Our starting design is a nanobody of 118 residues, modelled with its CDR loops and part of its framework resting against a YfiR family protein from Fulvivirga. Every structure and effect here is a model's prediction, plausible but untested by experiment.

The target: MNRRCKYVLAFTILLLAQHHVRAQESSYNELQAIYIYNFAKYTSWPQQFDTFTIAIFDDAEMHKVISQKLADKTIKGKPIDVKLIYSVTEADGHQLIYLNNKHSRTLTEVLNNYRQQNILIVTENDLIKKGAMISFLVIGNKLRFKINPAALKDKELTASEGLLSLALN

The starting nanobody: QVQLVESGGGLVQPGGSLRLSCVASGFTIRDYDMNWFRQAPGKEREFVAGVLRFGGEIYYADSVKGRFTVSRDDAKNTVYLQMNSLKPEDTGVYYCKRDGNFFSSDLWGQGTQVTVSS

Computed backbone of the complex, before any changes:
């Protein structure tokens, strides 16, 4: 095998490996989308809304996955709008904000901007002790989550007992 | 064998009433949110009404509020849709849906036809 064949073969192997990683990330993001839908469904907001709006902070891939996965769903009988945002202030009037693992530091800004607003804060990293209301974590290749009921109550949000029973504490 | 079977559809005049039933088999509806959707010819399926597990919170599409009533009877494994003051725009196939949760996917019934026509 000449030098050009070695480089073509190695490049092809790298492309296949990248494709496999993207497929796994898409499946994981789809699972998170299903969980976020259920978090919204089993949480109660004190204010009525005409559209349930989900803010996805600076994550175009998750925005695409959530939008596709929730296309046929409603929350509390209302349509769902999934917004890709790049500034925390763009989540004003939204019911839920998702922060992926690359934006864990943005949590403090969200908490400061929305101290008195009914927004459900969901984080990919475990940030419960830092003020997130619901945080994902992976245990034994399974997606799990934690809930902080006191943080929910501070935002006038209530999780159902069924949702609380599925959370790790 | 897991399935949902709707019944109670038919032809009715404007202003009339119908009561739809959705009987589940192969699973217990107590553990699931249950919804009604409808689809008019040439249109997308649209949400009509839903009843959540855990205390039975109830939600309606704006177009049917005050006219339709959804309920569930977990002991009979059945969901109902009482439709009053029916209008021609209520015409369509009505589907019962078990809404997916953390562990199960969506399940759809086969549908029952409702026709509101003079």
């Amino acid at each position: 095998m000449n030098r050009r064949c070695k480089y073509v073969l190695a490049f092809t192997i790298l492309l296949l490996a990248q494709h496999h990683v993207r497929a796994q990330e898409s499946s994981y993001n789809e699972l998170q989308a299903i969980y976020i839908y259920n978090f919204a469904k089993y949480t109660s907001w004190p204010q009525q809304f005409d559209t349930f709006t989900i803010a996805i902070f600076d994550d175009a891939e998750m925005h695409k996955v959530i939008s596709q996965k929730l296309a046929d769903k409603t929350i509390k009988g209302k349509p769902i709008d999934v917004k890709l945002i790049y500034s925390v202030t763009e989540a004003d009037g939204h019911q839920l904000i998702y922060l992926n693992n690359k934006h864990s530091r943005t949590l403090t800004e969200v908490l400061n901007n929305y101290r008195q607003q009914n927004i459900l804060i969901v984080t990919e990293n475990d940030l419960i002790k830092k003020g997130a209301m619901i945080s994902f974590l992976v245990i034994g290749n399974k997606l799990r989550f934690k809930i902080n009921p006191a943080a929910l109550k501070d935002k006038e949000l209530t999780a159902s007992e069924g949702l609380l029973s599925l959370a790790l504490n | 064998q897991v399935q949902l079977v709707e019944s109670g559809g038919g032809l009715v005049q404007p202003g009339g009433s119908l009561r739809l039933s959705c009987v589940a088999s192969g699973f217990t509806i107590r553990d699931y949110d249950m919804n009604w959707f409808r689809q008019a010819p040439g249109k997308e399926r649209e949400f009509v009404a839903g009843v959540l597990r855990f205390g039975g919170e109830i939600y309606y599409a704006d177009s049917v509020k005050g006219r339709f009533t959804v309920s569930r009877d977990d002991a009979k494994n059945t969901v109902y849709l009482q439709m009053n003051s029916l209008k021609p725009e209520d015409t369509g196939v009505y589907y019962c849906k078990r809404d997916g949760n953390f562990f199960s996917s969506d399940l759809w019934g086969q549908g029952t036809q409702v026709t509101v026509s003079s």

Numbering runs sequentially along each chain, not by an antibody scheme. The nanobody's CDR3 lies against the target's helices, with Phe102 among target Tyr35, Asn38, Phe39, Leu163 and Leu166, and Phe145 from a strand. Binder Asp33 and Asp99 pair with target Lys41, while other acidic residues meet the target's loop lysines, Lys73, Lys76 and Lys78. Each step makes swaps in the nanobody and is compared with the reference, the best design so far.

Step 1. True or false: tyrosine in place of Asp33, with tryptophan in place of Asp106, would cost the binder some of its binding.

Result: True, a great deal of predicted binding is lost. Asp33 in CDR1 forms a salt bridge with target Lys41 and a hydrogen bond with target Tyr42, and Asp106 in CDR3 pairs with target Lys73. Neither aromatic replacement offers a charge, which may be why the model cannot settle on a pose.

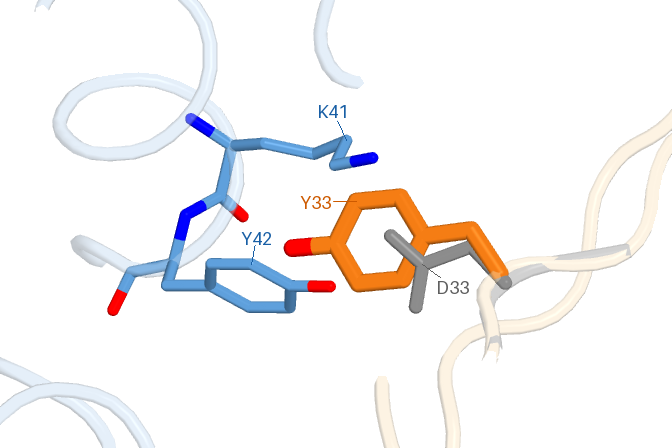
Tyrosine in place of Asp33, overlaid on the reference pose by target Lys41 and Tyr42, with the old side chain gray, the new one orange and target residues blue. Here and below, any dashes link polar atoms that lie close in one sampled model; only those that persist from model to model count as bonds in the text.

Step 2. In what direction, if any, would glutamine in place of Tyr59 and tyrosine in place of Gly100 move binding?

Result: Sharply downward, by prediction. Tyr59 in CDR2 rests on target Lys76, and Gly100 in CDR3 hydrogen-bonds through its backbone to target Lys41. The variant has no reliable placement. A rigid ring at 100 may crowd the helix, though either swap could be responsible.

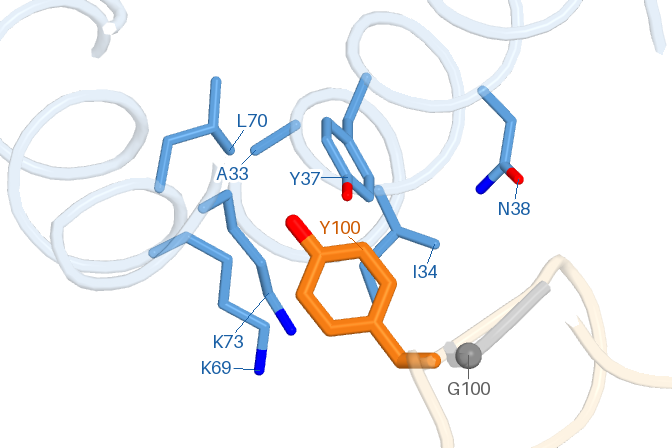
Tyrosine in place of Gly100, near target Ile34, Tyr37, Asn38 and Lys73.

Step 3. Do threonine in place of Phe102 and proline in place of Ser105 cost us anything in binding?

Result: Yes, modelled binding falls steeply. No dependable pose remains. Threonine is probably too small to fill the largely hydrophobic pocket around Phe102. Ser105 has no lasting contact with the target, but proline there could distort CDR3.

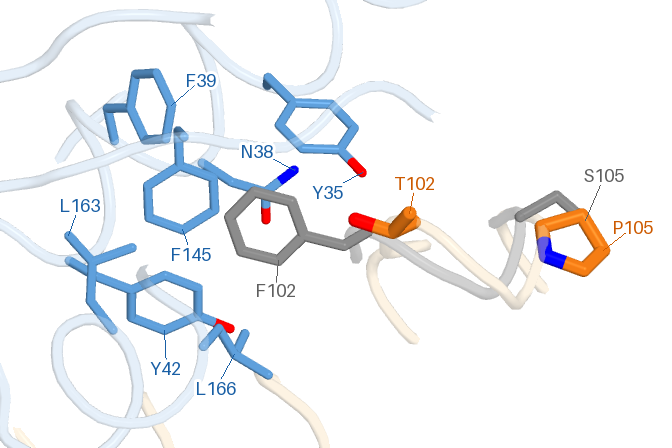
Threonine in place of Phe102 and proline in place of Ser105, overlaid on the reference pose with target Tyr35, Phe39, Phe145 and Leu166.

Step 4. For the variant with tyrosine in place of Phe54 and tryptophan in place of Phe102, which way does binding change, if at all?

Result: Downward; predicted binding deteriorates badly. Phe54 in CDR2 lies against target Gly162, and Phe102 occupies the pocket. Both positions stay aromatic, yet the docking becomes uncertain, suggesting that an added hydroxyl or a larger ring fits poorly.

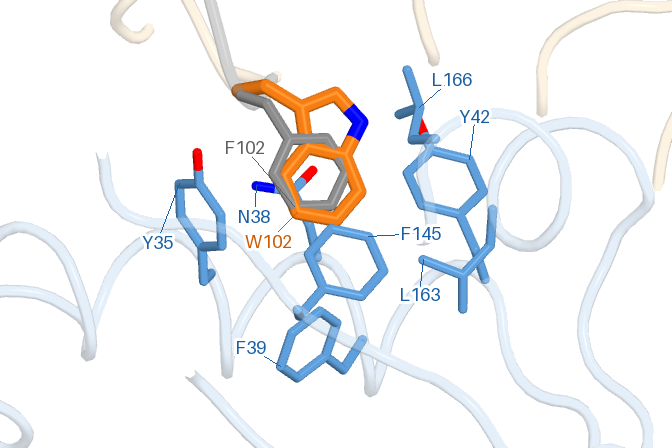
Tryptophan in place of Phe102, among target Tyr35, Phe39, Phe145 and Leu163.

Step 5. How do methionine in place of Tyr59 and tyrosine in place of Asp99 change affinity?

Result: They probably lower it greatly. Asp99 in CDR3 hydrogen-bonds to target Tyr37 and pairs with target Lys41 and Lys73. Losing that charge plausibly explains why no convincing complex forms, although the contact of Tyr59 with target Lys76 is also at stake.

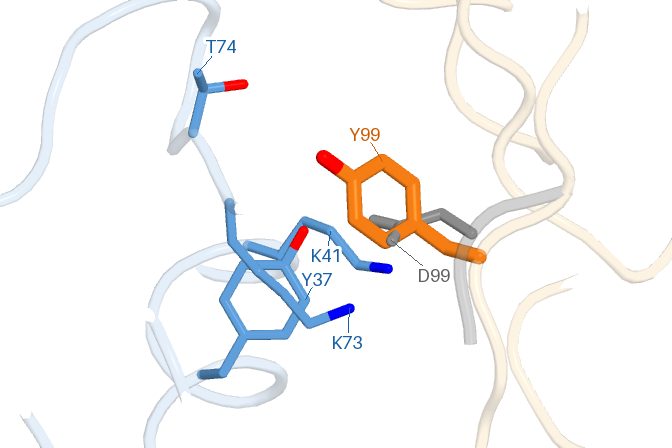
Tyrosine in place of Asp99, overlaid on the reference pose by target Tyr37, Lys41 and Lys73.

Step 6. What do glycine in place of Asp33 and arginine in place of Asp106 do to affinity?

Result: They lower computed affinity severely. Glycine leaves nothing to pair with target Lys41, and arginine puts a positive charge where a salt bridge to target Lys73 used to be. Either could account for the lack of a settled pose.

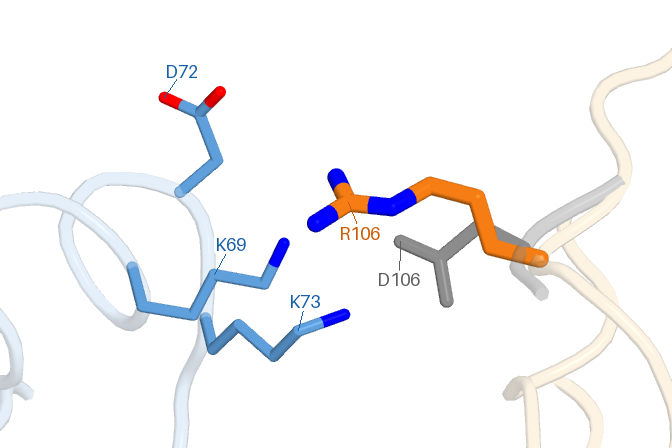
Arginine in place of Asp106, overlaid on the reference pose near target Lys69, Asp72 and Lys73.

Step 7. True or false: serine in place of Arg30, with glutamine in place of Gly100, would cost the binder some of its binding.

Result: False; it gains substantially in predicted binding. Gln100 keeps the backbone hydrogen bond to target Lys41 and adds packing against target Ile34, Tyr37 and Lys73. A slender, flexible side chain may fit where tyrosine's ring might not. Binder Phe102 also reaches target Tyr42, while Asp99 loses its bridge to target Lys73. Position 30 in CDR1 has no steady contact either way, so glutamine is the likelier contributor, but both swaps enter the new reference.

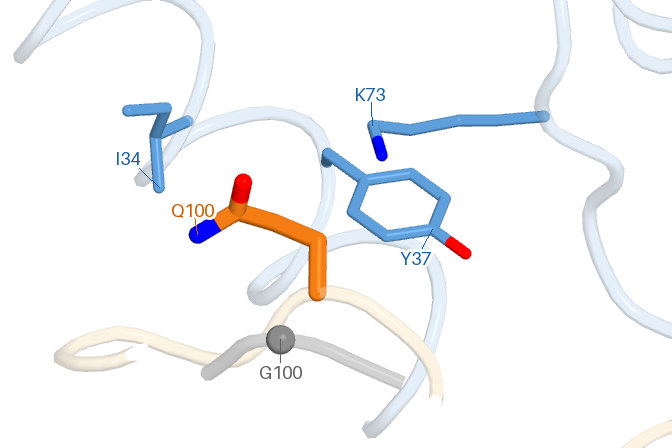
Glutamine in place of Gly100, beside target Ile34, Tyr37 and Lys73.

Step 8. In what direction, if any, would isoleucine in place of Tyr59 and glycine in place of Ser105 move binding?

Result: Upward, the model predicts. Ile59 leans on target Lys76 as tyrosine did, and position 105 still stays clear. Binder Phe54 picks up target Tyr42, and the like-charge approach of binder Lys65 to target Lys78 disappears. However, Asp33 and framework Phe47 lose packing on target Lys41 and Thr74, respectively. These shifts do not clearly explain the gain. Both swaps carry forward.

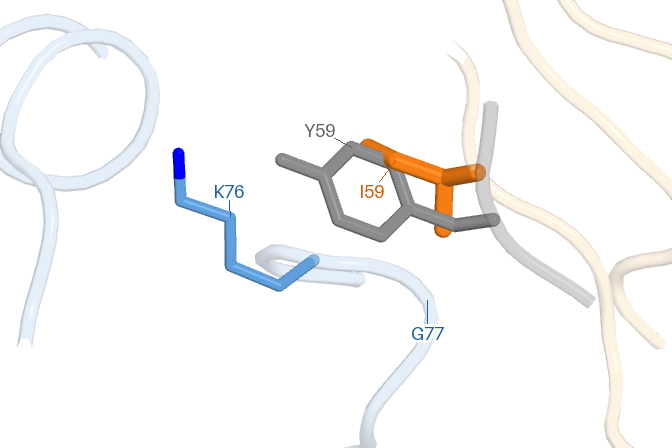
Isoleucine in place of Tyr59, next to target Lys76 and Gly77.

Step 9. Do glutamate in place of Asp33 and tyrosine in place of Asp99 cost us anything in binding?

Result: Yes, much of the expected binding goes. Both aspartates pair with target Lys41, and without them the model finds no firm arrangement. Glutamate keeps the charge at a longer reach, but we cannot judge it separately from the uncharged tyrosine.

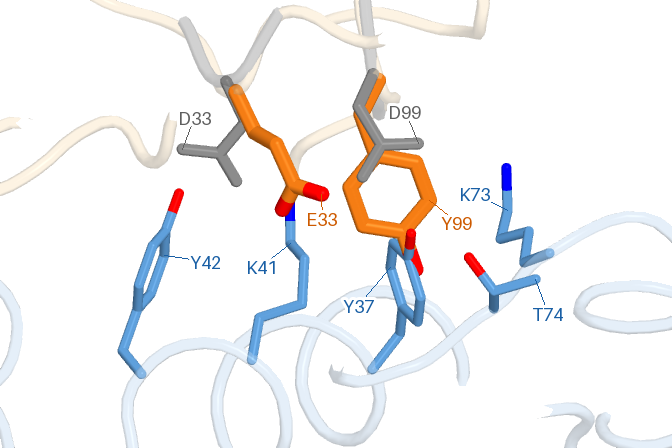
Glutamate in place of Asp33 and tyrosine in place of Asp99, overlaid on the reference pose by target Tyr37, Lys41 and Tyr42.

Step 10. For the variant with glycine in place of Gln100 and threonine in place of Phe102, which way does binding change, if at all?

Result: Downward, and far, in the model. The swaps remove the side chain lying along target Ile34 and Tyr37 and the ring filling the pocket, leaving no trustworthy pose. The starting design docks with Gly100, so threonine is the stronger suspect.

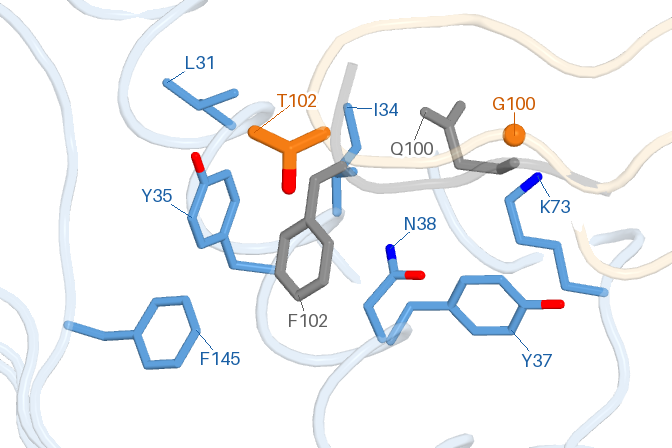
Glycine in place of Gln100 and threonine in place of Phe102, overlaid on the reference pose with target Ile34, Tyr35, Tyr37 and Phe145.

Step 11. How do leucine in place of Asp33 and methionine in place of Asp99 change affinity?

Result: They are predicted to lower it drastically. Hydrophobic side chains cannot replace the salt bridges to target Lys41 or the hydrogen bonds to target Tyr37 and Tyr42. The uncertain docking suggests that this patch needs polar partners.

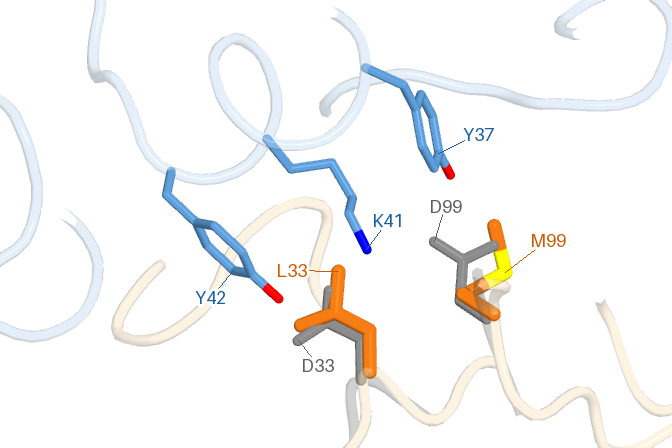
Leucine in place of Asp33 and methionine in place of Asp99, overlaid on the reference pose by target Tyr37, Lys41 and Tyr42.

Step 12. What do asparagine in place of Phe54 and tryptophan in place of Asp99 do to affinity?

Result: They cut modelled affinity heavily. In the reference, Phe54 covers target Tyr42, Gly162 and Leu166, a surface that small, polar asparagine probably suits poorly. Tryptophan puts uncharged bulk beside target Lys41. No clear pose emerges to separate the effects.

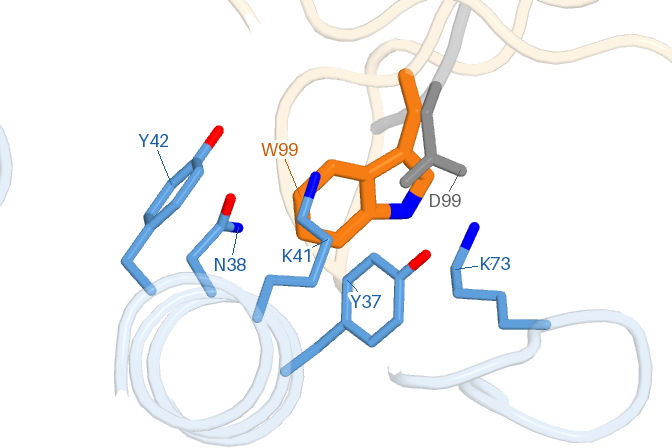
Tryptophan in place of Asp99, overlaid on the reference pose near target Tyr37, Lys41 and Lys73.

Step 13. True or false: tyrosine in place of Ile59, with threonine in place of Phe102, would cost the binder some of its binding.

Result: True, and the predicted loss is large. This time we have a pose to inspect: of the whole pocket, Thr102 keeps only target Tyr35. Binder Gln100 lets go of target Tyr37 and Lys41, and Glu57 loses its bridge to target Lys76. New hydrogen bonds, from Tyr59 to target Lys76 and binder Arg53 to target Tyr42, do not compensate. Earlier references carry Tyr59, so the emptied pocket is the likely cause.

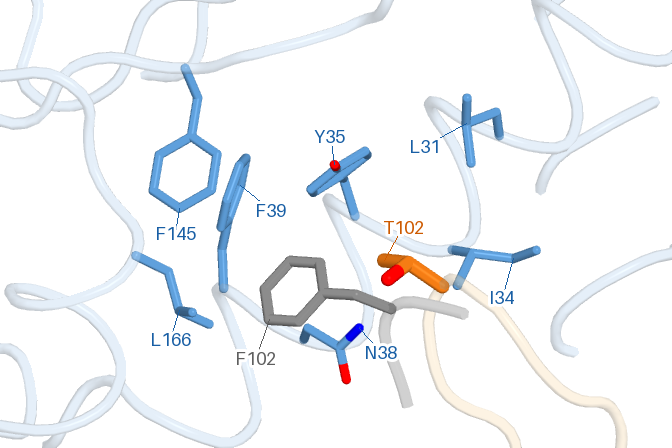
Threonine in place of Phe102, with target Tyr35, Phe39, Phe145 and Leu166.

Step 14. In what direction, if any, would tryptophan in place of Phe103 and valine in place of Ser104 move binding?

Result: Upward, as computed. Neither original CDR3 residue holds steadily to the target. Trp103 reaches target Leu166, plausibly extending the hydrophobic contact beside the pocket, while Val104 stays clear. Binder Asp33 and Leu52 gain packing on target Lys41, though Asn101 loses a backbone hydrogen bond to target Asn38. The swaps share the credit, and both join the reference.

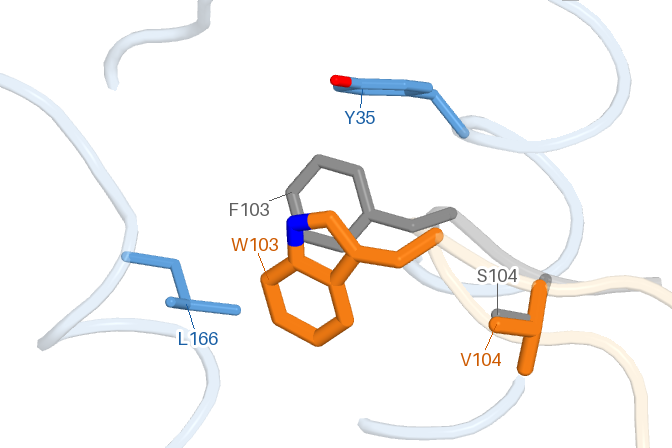
Tryptophan in place of Phe103 and valine in place of Ser104, near target Tyr35 and Leu166.

Step 15. Do proline in place of Asp99 and tyrosine in place of Phe102 cost us anything in binding?

Result: Yes, predicted binding drops a long way. Proline removes the bridge to target Lys41 and constrains the backbone, while tyrosine would bring a hydroxyl into the mostly nonpolar pocket. Either might leave the complex unresolved, as it is here.

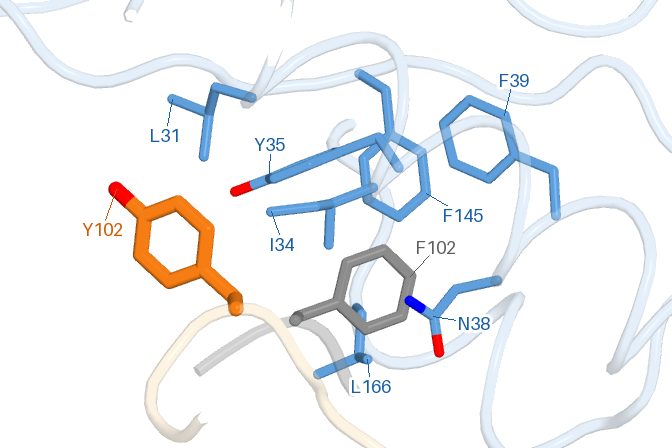
Tyrosine in place of Phe102, overlaid on the reference pose among target Tyr35, Phe39, Phe145 and Leu166.

Step 16. For the variant with tyrosine in place of Phe54 and leucine in place of Phe102, which way does binding change, if at all?

Result: Downward; expected binding is much weaker. Phe54 now lies against target Tyr42, Gly162, Leu163 and Leu166, where a hydroxyl may be unwelcome. Leucine is hydrophobic but lacks the flat ring that spans the pocket. The model places this variant with no confidence.

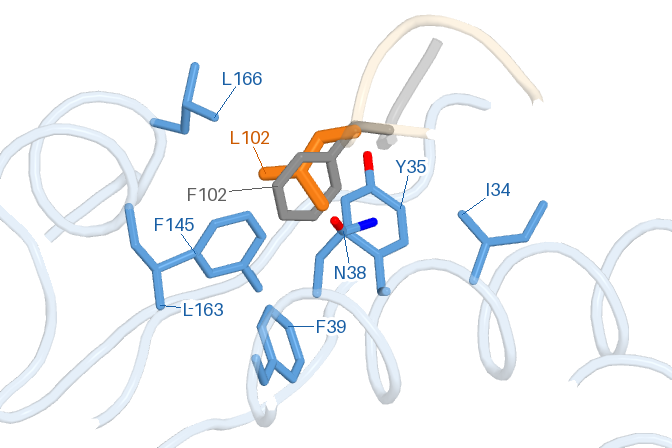
Leucine in place of Phe102, among target Tyr35, Phe39, Phe145 and Leu163.

The best design overall is the reference from step 14, carrying Ser30, Ile59, Gln100, Trp103, Val104 and Gly105. Its interface is modelled with confidence, and its predicted binding is far better than at the start.

Its sequence: QVQLVESGGGLVQPGGSLRLSCVASGFTISDYDMNWFRQAPGKEREFVAGVLRFGGEIIYADSVKGRFTVSRDDAKNTVYLQMNSLKPEDTGVYYCKRDQNFWVGDLWGQGTQVTVSS

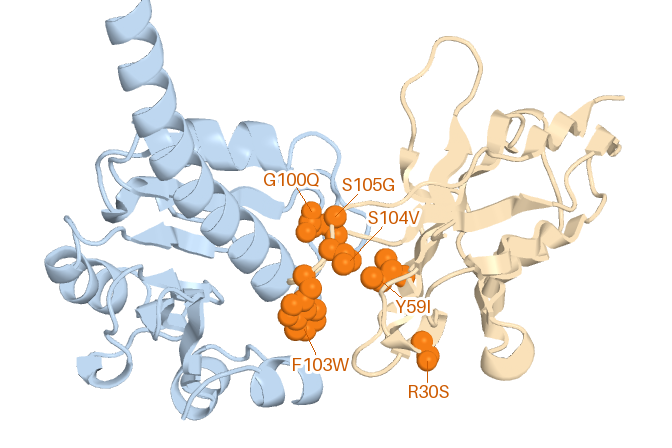
The whole final complex, with the target pale blue, the binder pale orange and side chains that differ from the start as orange spheres.

So what does this target want? The predictions favor phenylalanine at binder position 102, in the pocket lined by target Tyr35, Phe39, Phe145, Leu163 and Leu166, flanked by Phe54 and Trp103. They favor aspartates at 33 and 99, pairing with target Lys41 and hydrogen-bonding to target Tyr42 and Tyr37. Glutamine suits position 100, isoleucine at 59 rests on target Lys76, and binder Glu57, Asp62 and Asp106 answer the target's loop lysines.

The predictions argue against shrinking, enlarging or adding polarity to Phe102, and against giving up the charges at 33, 99 and 106. Every variant that alters these positions or Phe54 fares far worse, though swaps always come in pairs, so individual blame remains an inference. The modelled gains come from keeping that core and changing the residues around it.